User: The target is the Peptidase M15A C-terminal domain-containing protein from Rhodohalobacter.

Target sequence: MNLAKYGAPSFDIRELVPPELYKKRGNASVWHINPVMLKLLQFTKEFLSCHYGEEVSIIINDWLWGGDFTESGFRFPDTKLGSELSFHKGGLCSAADVKCRLKASNKWIPADDVRSFIFDHEKEFMAAGLTTLEAKEYTPTWVHMDCRFTGLGHILIVRPRTVGETET

Starting binder: MKDVEDITEEEFIALISFLKKEGGMTDEDKERYIRDFRIYKSNPSLKSQLRQFVEVLLQIKKDIEAQ

Predicted structure:
């Protein structure tokens, strides 16, 4: 199901859920996804496309097209995949792991370039619902975007904890 | 009524009950939406997220009603 009536006309629900959830619930799988996340993904696609001067494709899951990615959006609560920051699972899915590609050029946009663009436009992305990114040390070839509630006036960056900086 | 984030919990529950009935939500879906609403509503610093959360759901309701 295309997600136009949910504010995300460039996306199909099968890009955001595993095959098993879609088999169980079909198009009603959409009710597992935070609607803010849908709007954020559409905003990100449009804003990146404007910036690069050509259509940007945002890749989340690709199993609809025969790919191997099935859990870059929603994850079942009992999956063993995922970090302690499981905003892909439990409750409403509020996170997506994305890769971005220039469609006409058929070139991947480096994940660091996408994160840099987000920080250059932090106010716009926060107004669109983005609250959290994972640092490049966690996500070197993709961008983890989420709309978790943080209460901060800036984007939270989740980093690997270093041994000498652990605090209570 | 100009600010969507001023929606009351009673109004939000009515919105979700409509979507459950007309939009194919389960009881479990409804519970997840109400839980997130309560988190957003109780935290003034999440006002922008509350606005977006409610605005998308209101638009879905409008689209269903226009059918």
């Amino acid at each position: 199901m295309n997600l136009a009536k949910y504010g995300a006309p460039s996306f199909d629900i099968r890009e955001l859920v595993p095959p098993e959830l879609y088999k169980k619930r079909g198009n009603a799988s959409v009710w597992h996804i935070n609607p803010v996340m849908l709007k954020l993904l559409q905003f990100t696609k449009e804003f990146l496309s404007c910036h690069y001067g050509e259509e940007v494709s945002i890749i989340i899951n690709d199993w609809l097209w025969g790919g191997d990615f099935t859990e870059s959006g929603f994850r079942f609560p009992d999956t063993k995949l995922g970090s302690e920051l499981s905003f892909h699972k439990g409750g409403l899915c509020s996170a997506a792991d994305v890769k971005c590609r220039l469609k006409a050029s058929n070139k991947w946009i480096p994940a660091d370039d996408v994160r840099s663009f987000i920080f250059d436009h932090e106010k716009e992305f926060m107004a669109a619902g983005l609250t959290t990114l994972e640092a490049k040390e966690y996500t070197p070839t993709w961008v983890h975007m989420d709309c978790r509630f943080t209460g901060l006036g800036h984007i939270l960056i989740v980093r690997p904890r270093t041994v000498g900086e652990t605090e209570t | 009524m100009k600010d969507v984030e001023d929606i009351t919990e009673e109004e939000f529950i009515a919105l979700i009950s409509f979507l459950k009935k007309e939009g194919g939500m389960t009881d479990e879906d409804k519970e997840r939406y109400i839980r997130d609403f309560r988190i957003y509503k109780s935290n003034p610093s999440l006002k922008s997220q509350l606005r977006q959360f409610v605005e998308v759901l209101l638009q879905i309701k409008k689209d269903i009603e226009a059918q």

All structures and binding changes here are computed predictions, not measurements.

What happens when the binder's aspartate 29 goes to leucine and glutamine 52 to phenylalanine?

Model: Predicted affinity rises, making this mutant the current lead. Leu29 gives up a salt bridge to the target's Arg25 but keeps Trp31 and reaches Leu92. Phe52 trades a hydrogen bond to the target's Ala127 backbone for packing against Lys39. Added nonpolar contact may help, though the pose also shifts and neither replacement is isolated.

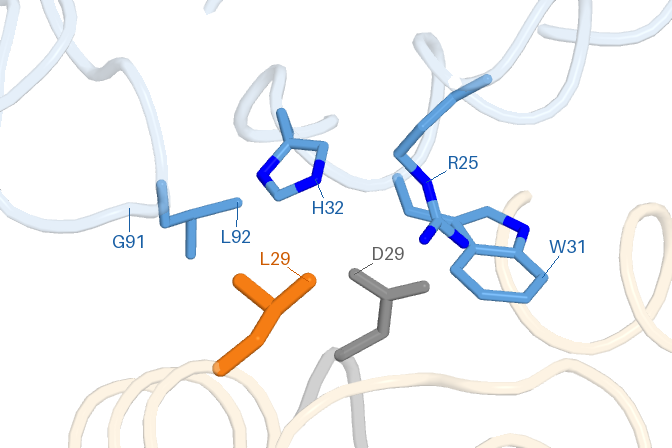
Aspartate 29 to leucine, with the old side chain gray, the new one orange and target residues, including Arg25, Trp31 and Leu92, blue. Dashes in these pictures mark polar contacts in a single prediction; a bond that most other predictions lack is treated as absent in the text.

User: And leucine 29 to phenylalanine with arginine 32 to tyrosine?

Model: Predicted affinity barely moves, so the current lead stays. Phe29 exchanges the target's Trp31 for His32, while Tyr32 extends from Leu92 onto the target's Gly90 and Gly91. Gains and losses may cancel.

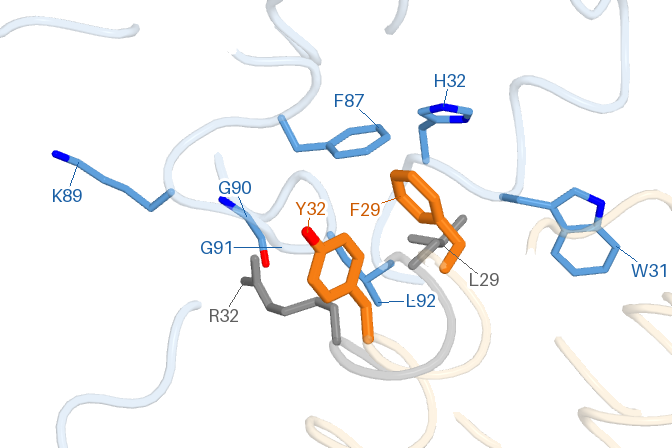
Leucine 29 to phenylalanine and arginine 32 to tyrosine, near target Trp31, His32, Gly90 and Leu92.

User: What about leucine 29 to glutamine, lysine 30 to methionine and phenylalanine 52 to histidine?

Model: Predicted affinity falls, and the mutant is dropped. Gln29 stops packing on the target's Trp31 and Leu92, instead hydrogen bonding to His32 and the Trp31 backbone. His52 bonds to the target's Pro35 backbone, and position 30 stays out of contact. The new bonds probably fail to repay the lost hydrophobic surface.

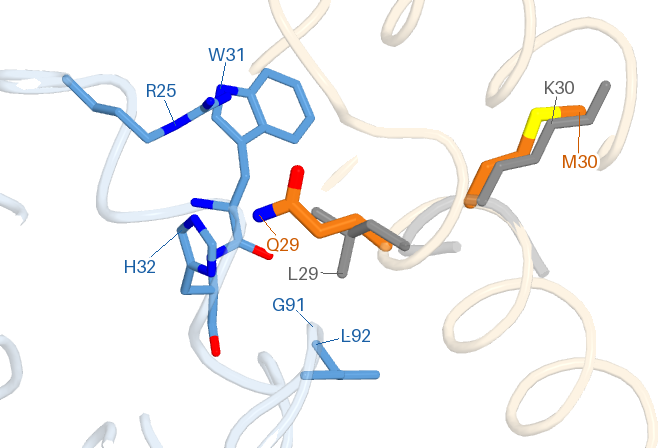
Leucine 29 to glutamine and lysine 30 to methionine, with target Trp31, His32 and Leu92.

User: Arginine 32 to lysine, plus phenylalanine 53 to leucine?

Model: The current lead stands, with predicted affinity about level. Lys32 keeps the target's Leu92 and adds a hydrogen bond to the Gly90 backbone. Leu53 covers the target's Pro35 as phenylalanine does, so a ring seems optional there.

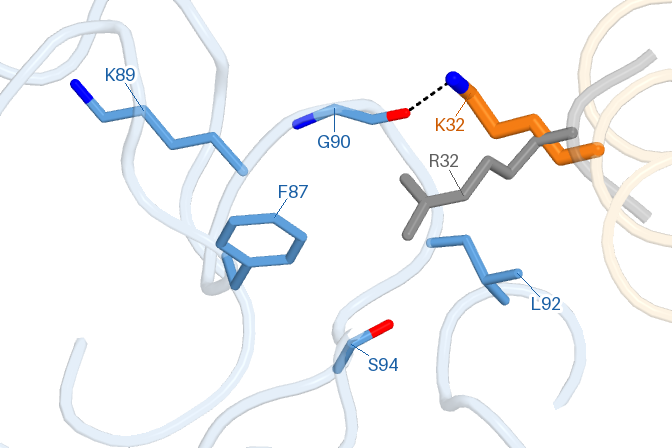
Arginine 32 to lysine, beside target Gly90 and Leu92.

User: How does arginine 32 to aspartate do with tyrosine 33 to phenylalanine?

Model: Predicted affinity falls sharply, and neither is kept. Asp32 still touches the target's Leu92 and bonds to its backbone. Phe33, lacking the hydroxyl, loses the hydrogen bond to the target's Trp31 backbone, along with contact at Pro35. That is a plausible cause, but so is the charge reversal at 32.

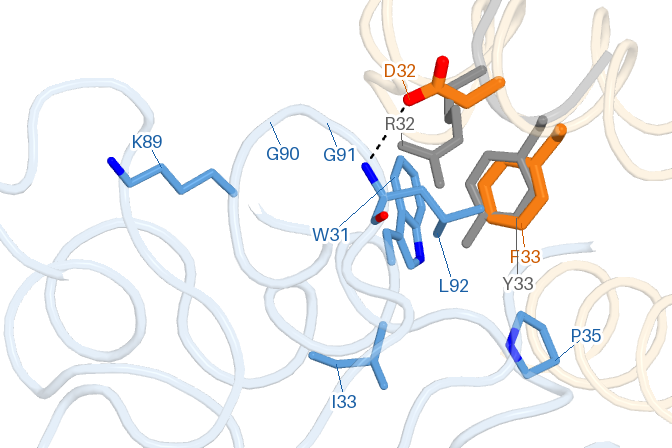
Tyrosine 33 to phenylalanine and arginine 32 to aspartate, with target Trp31, Pro35 and Leu92.

User: Suppose glycine 23 goes to asparagine, glycine 24 to leucine and isoleucine 39 to histidine.

Model: A large fall in predicted affinity rules this mutant out. Both loop glycines only graze the target's Arg25 and Trp31. Afterwards Asn23 has no lasting contact, Leu24 rests on Trp31, and His39 retains the target's Phe149. The contacts explain little; perhaps the loop needs glycine's backbone freedom.

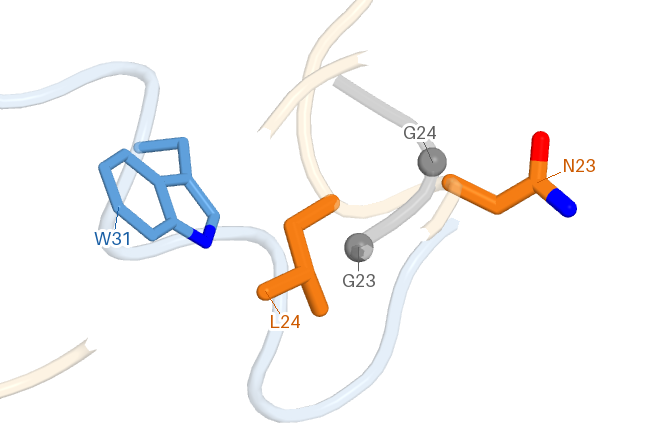
Glycine 24 to leucine and glycine 23 to asparagine near target Trp31, with the old binder overlaid on the new pose.

User: Leucine 29 to phenylalanine, now with isoleucine 60 to methionine?

Model: Predicted affinity falls steeply, leaving the current lead in place. Phe29 moves off the target's Trp31 and Leu92 onto His32 and Gly91. Met60 keeps isoleucine's target partners, Tyr6, Val30 and Trp31. Since Phe29 is tolerated alongside Tyr32, either that tyrosine compensates or the flexible methionine fits poorly.

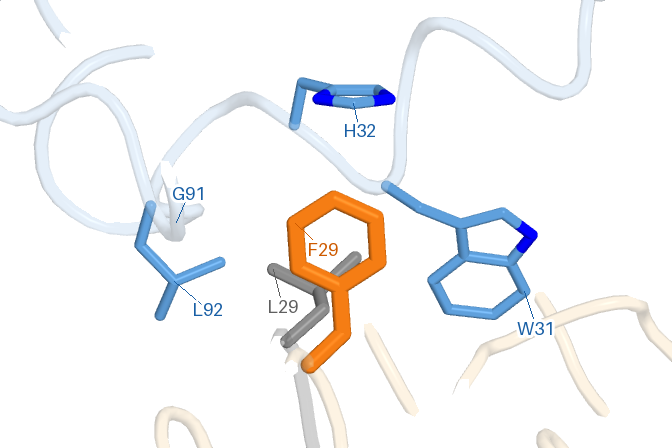
Leucine 29 to phenylalanine, among target Trp31, His32, Gly91 and Leu92.

User: What of tyrosine 33 to methionine and glutamine 59 to serine?

Model: This mutant is discarded, as predicted affinity falls a long way. Met33 holds the target's Leu92 but loses Pro35 and the Trp31 backbone bond. Ser59 swaps packing on the target's Lys5 for a bond to its backbone. Both mutants lacking Tyr33 fare badly, suggesting its hydroxyl matters.

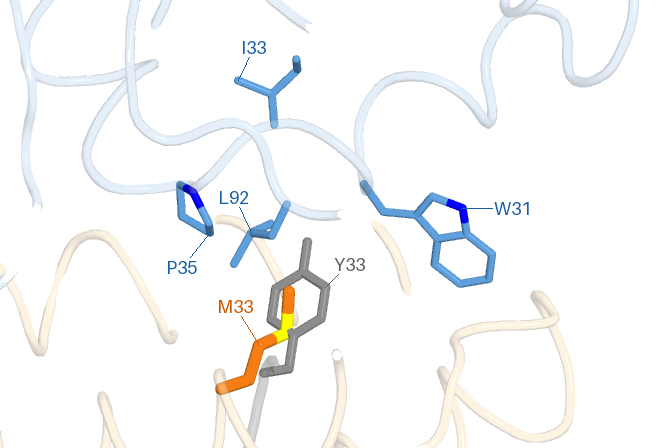
Tyrosine 33 to methionine, with target Trp31, Pro35 and Leu92.

User: Next is leucine 19 to histidine, arginine 32 to serine and asparagine 43 to histidine.

Model: Predicted affinity rises, and all three enter the current lead. His19 loses a faint touch on the target's Trp31, Ser32 keeps Leu92 and bonds to the Gly90 backbone, and His43 stays on Phe149. Elsewhere, the binder's Phe18 settles against the target's Trp31. Lys32 makes the Gly90 bond without benefit, so the gain may come from repacking.

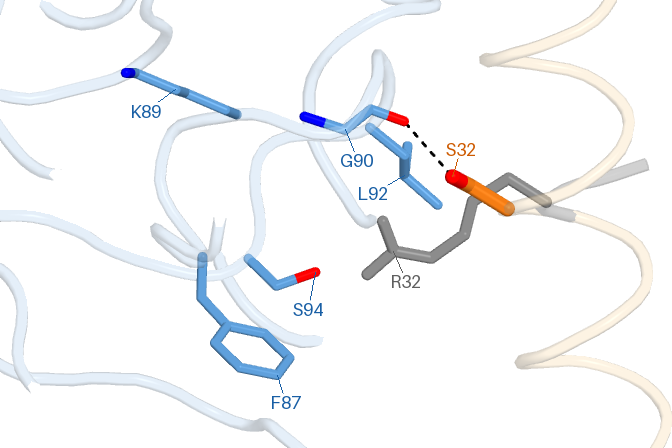
Arginine 32 to serine, beside target Gly90 and Leu92.

User: And aspartate 3 to lysine with leucine 57 to valine?

Model: The pair becomes part of the current lead, because predicted affinity rises. Position 3 has no lasting contact either way. The smaller Val57 leaves the target's Pro35 but keeps Trp31, and the binder's Ser48 gains a hydrogen bond to the target's Lys39. These contacts don't clearly explain the gain.

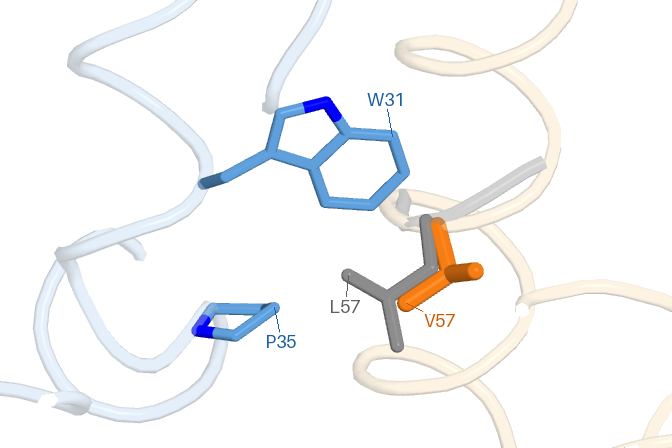
Leucine 57 to valine, near target Trp31 and Pro35.

User: Phenylalanine 18 to tyrosine, leucine 29 to tyrosine and phenylalanine 53 to alanine?

Model: Predicted affinity falls heavily, so none carries forward. Tyr18 leaves the target's Trp31. Tyr29 bonds to the target's His32 but abandons Trp31, Gly91 and Leu92, and Ala53 offers Pro35 much less surface. Uncovering the target's tryptophan is probably costly.

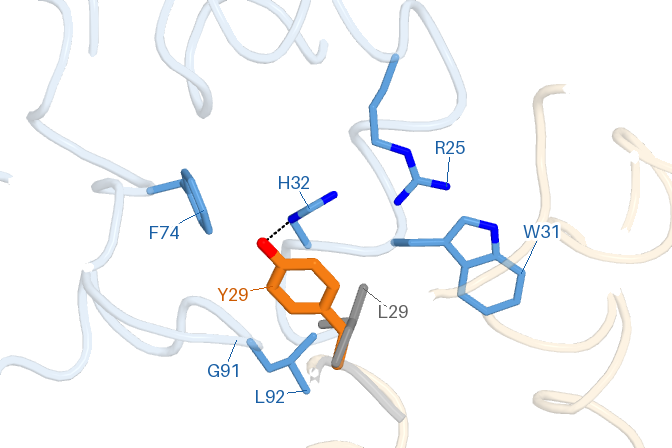
Leucine 29 to tyrosine, with target Trp31, His32, Gly91 and Leu92.

User: How about arginine 35 to lysine and aspartate 36 to tyrosine?

Model: Predicted affinity holds steady, and the current lead remains. Position 35 stays clear of the target. Tyr36 exchanges a hydrogen bond to the target's Asn34 for one to Ser94 and packing on Leu92, apparently an even trade.

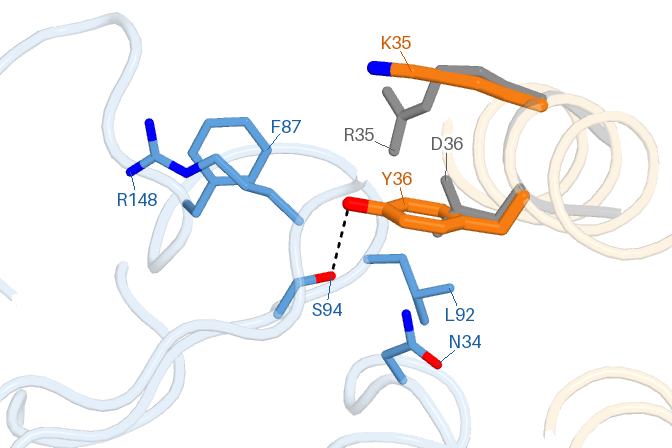
Aspartate 36 to tyrosine and arginine 35 to lysine, near target Asn34, Leu92 and Ser94.

User: Aspartate 27 to glutamate with isoleucine 64 to valine?

Model: There is little change in predicted affinity, and neither is adopted. Position 27 makes no lasting contact. Val64 loses the target's Ala28 and only brushes Trp31, suggesting Ile64's packing contributes little.

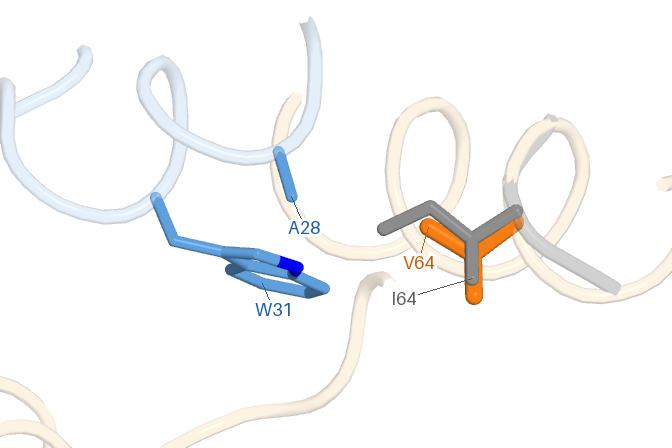
Isoleucine 64 to valine, beside target Ala28 and Trp31.

User: What if leucine 29 goes to aspartate and histidine 43 to asparagine?

Model: Predicted affinity falls, so both reversions are rejected. Asp29 regains the salt bridge to the target's Arg25 but sheds packing on Trp31, His32, Gly91 and Leu92. Asn43 still meets the target's Phe149. Leucine's fit therefore seems worth more than the charge pair.

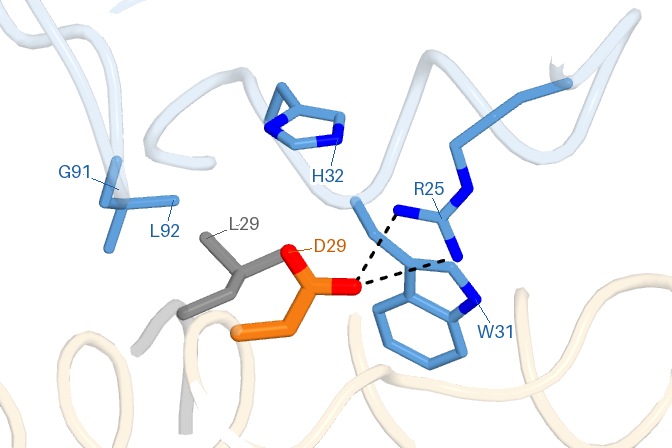
Leucine 29 to aspartate, with target Arg25, Trp31, His32 and Leu92.

User: Lysine 20 to valine, together with aspartate 36 to tyrosine?

Model: The current lead is retained, with predicted affinity essentially unchanged. Position 20 has no steady target partner, and Tyr36 again swaps the target's Asn34 for Leu92 and Ser94.

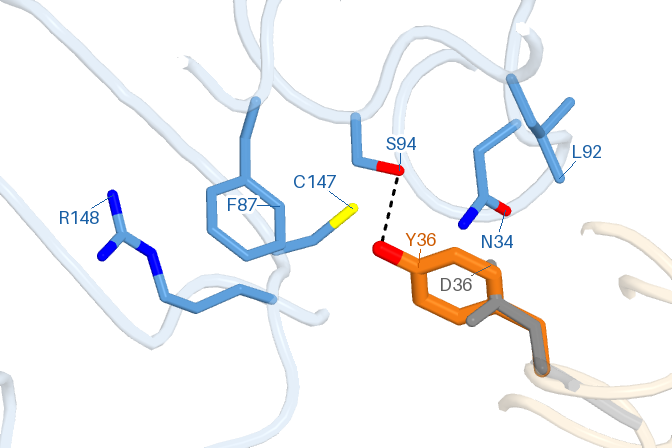
Aspartate 36 to tyrosine, among target Asn34, Leu92 and Ser94.

User: And phenylalanine 18 to tyrosine with aspartate 63 to glutamate?

Model: Predicted affinity falls markedly, and the mutant is set aside. Tyr18 again loses the target's Trp31. The longer Glu63 lies against that tryptophan, giving up a salt bridge to the target's Lys5 and a hydrogen bond to Tyr6. Either could be responsible, though Tyr18 accompanies a large fall both times.

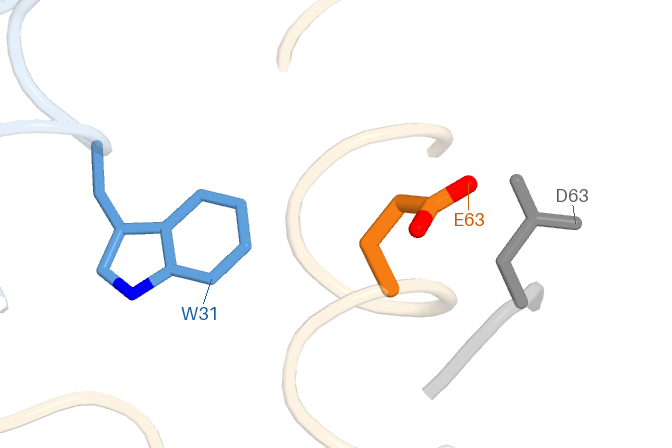
Aspartate 63 to glutamate near target Trp31, with the old binder overlaid on the new pose.

User: Alanine 14 to glutamate, with aspartate 36 to tyrosine?

Model: Predicted affinity is flat, so the current lead stays. Glu14, like alanine, is off the interface, and Tyr36 makes the same trade of the target's Asn34 for Leu92 and Ser94.

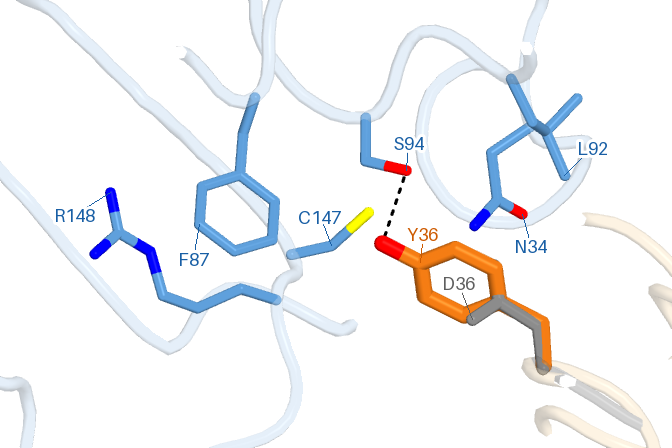
Aspartate 36 to tyrosine, with target Asn34, Leu92 and Ser94.

User: Which design is best overall, and what does this target want?

Model: The best carries Lys3, His19, Leu29, Ser32, His43, Phe52 and Val57, and its predicted affinity is far above the start's.

Final binder: MKKVEDITEEEFIALISFHKKEGGMTDELKESYIRDFRIYKSHPSLKSQLRFFVEVVLQIKKDIEAQ

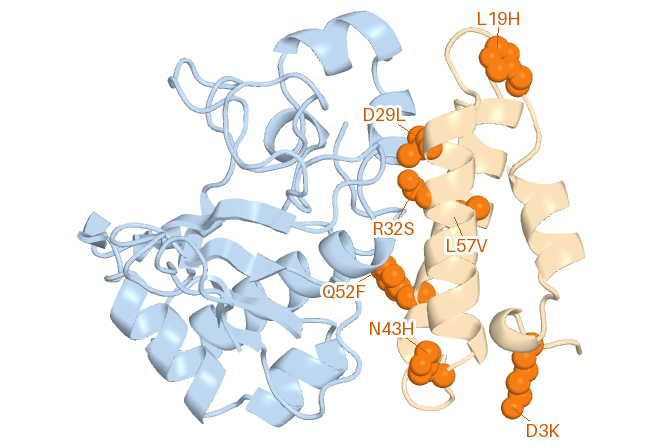
The final complex, with the target pale blue, the binder pale orange and side chains that differ from the start as orange spheres.

The predictions favor nonpolar cover for the target's Trp31, supplied by the binder's Phe18, Met25, Leu29, Val57 and Ile60, with Leu29 also reaching the target's Leu92. They favor Tyr33 bonding to the target's Trp31 backbone, Phe52 against its Pro35 and Lys39, and Asp63 beside its Lys5 and Tyr6. Binder position 32 accepts several side chains, 36 takes aspartate or tyrosine, and 53 phenylalanine or leucine.

Although the replacements all come in groups, the predictions argue against polar residues at binder position 29, tyrosine at 18, losing Tyr33 and filling in the glycines at 23 and 24. Extra hydrogen bonds seem a poor exchange for packing around the target's Trp31 and Leu92.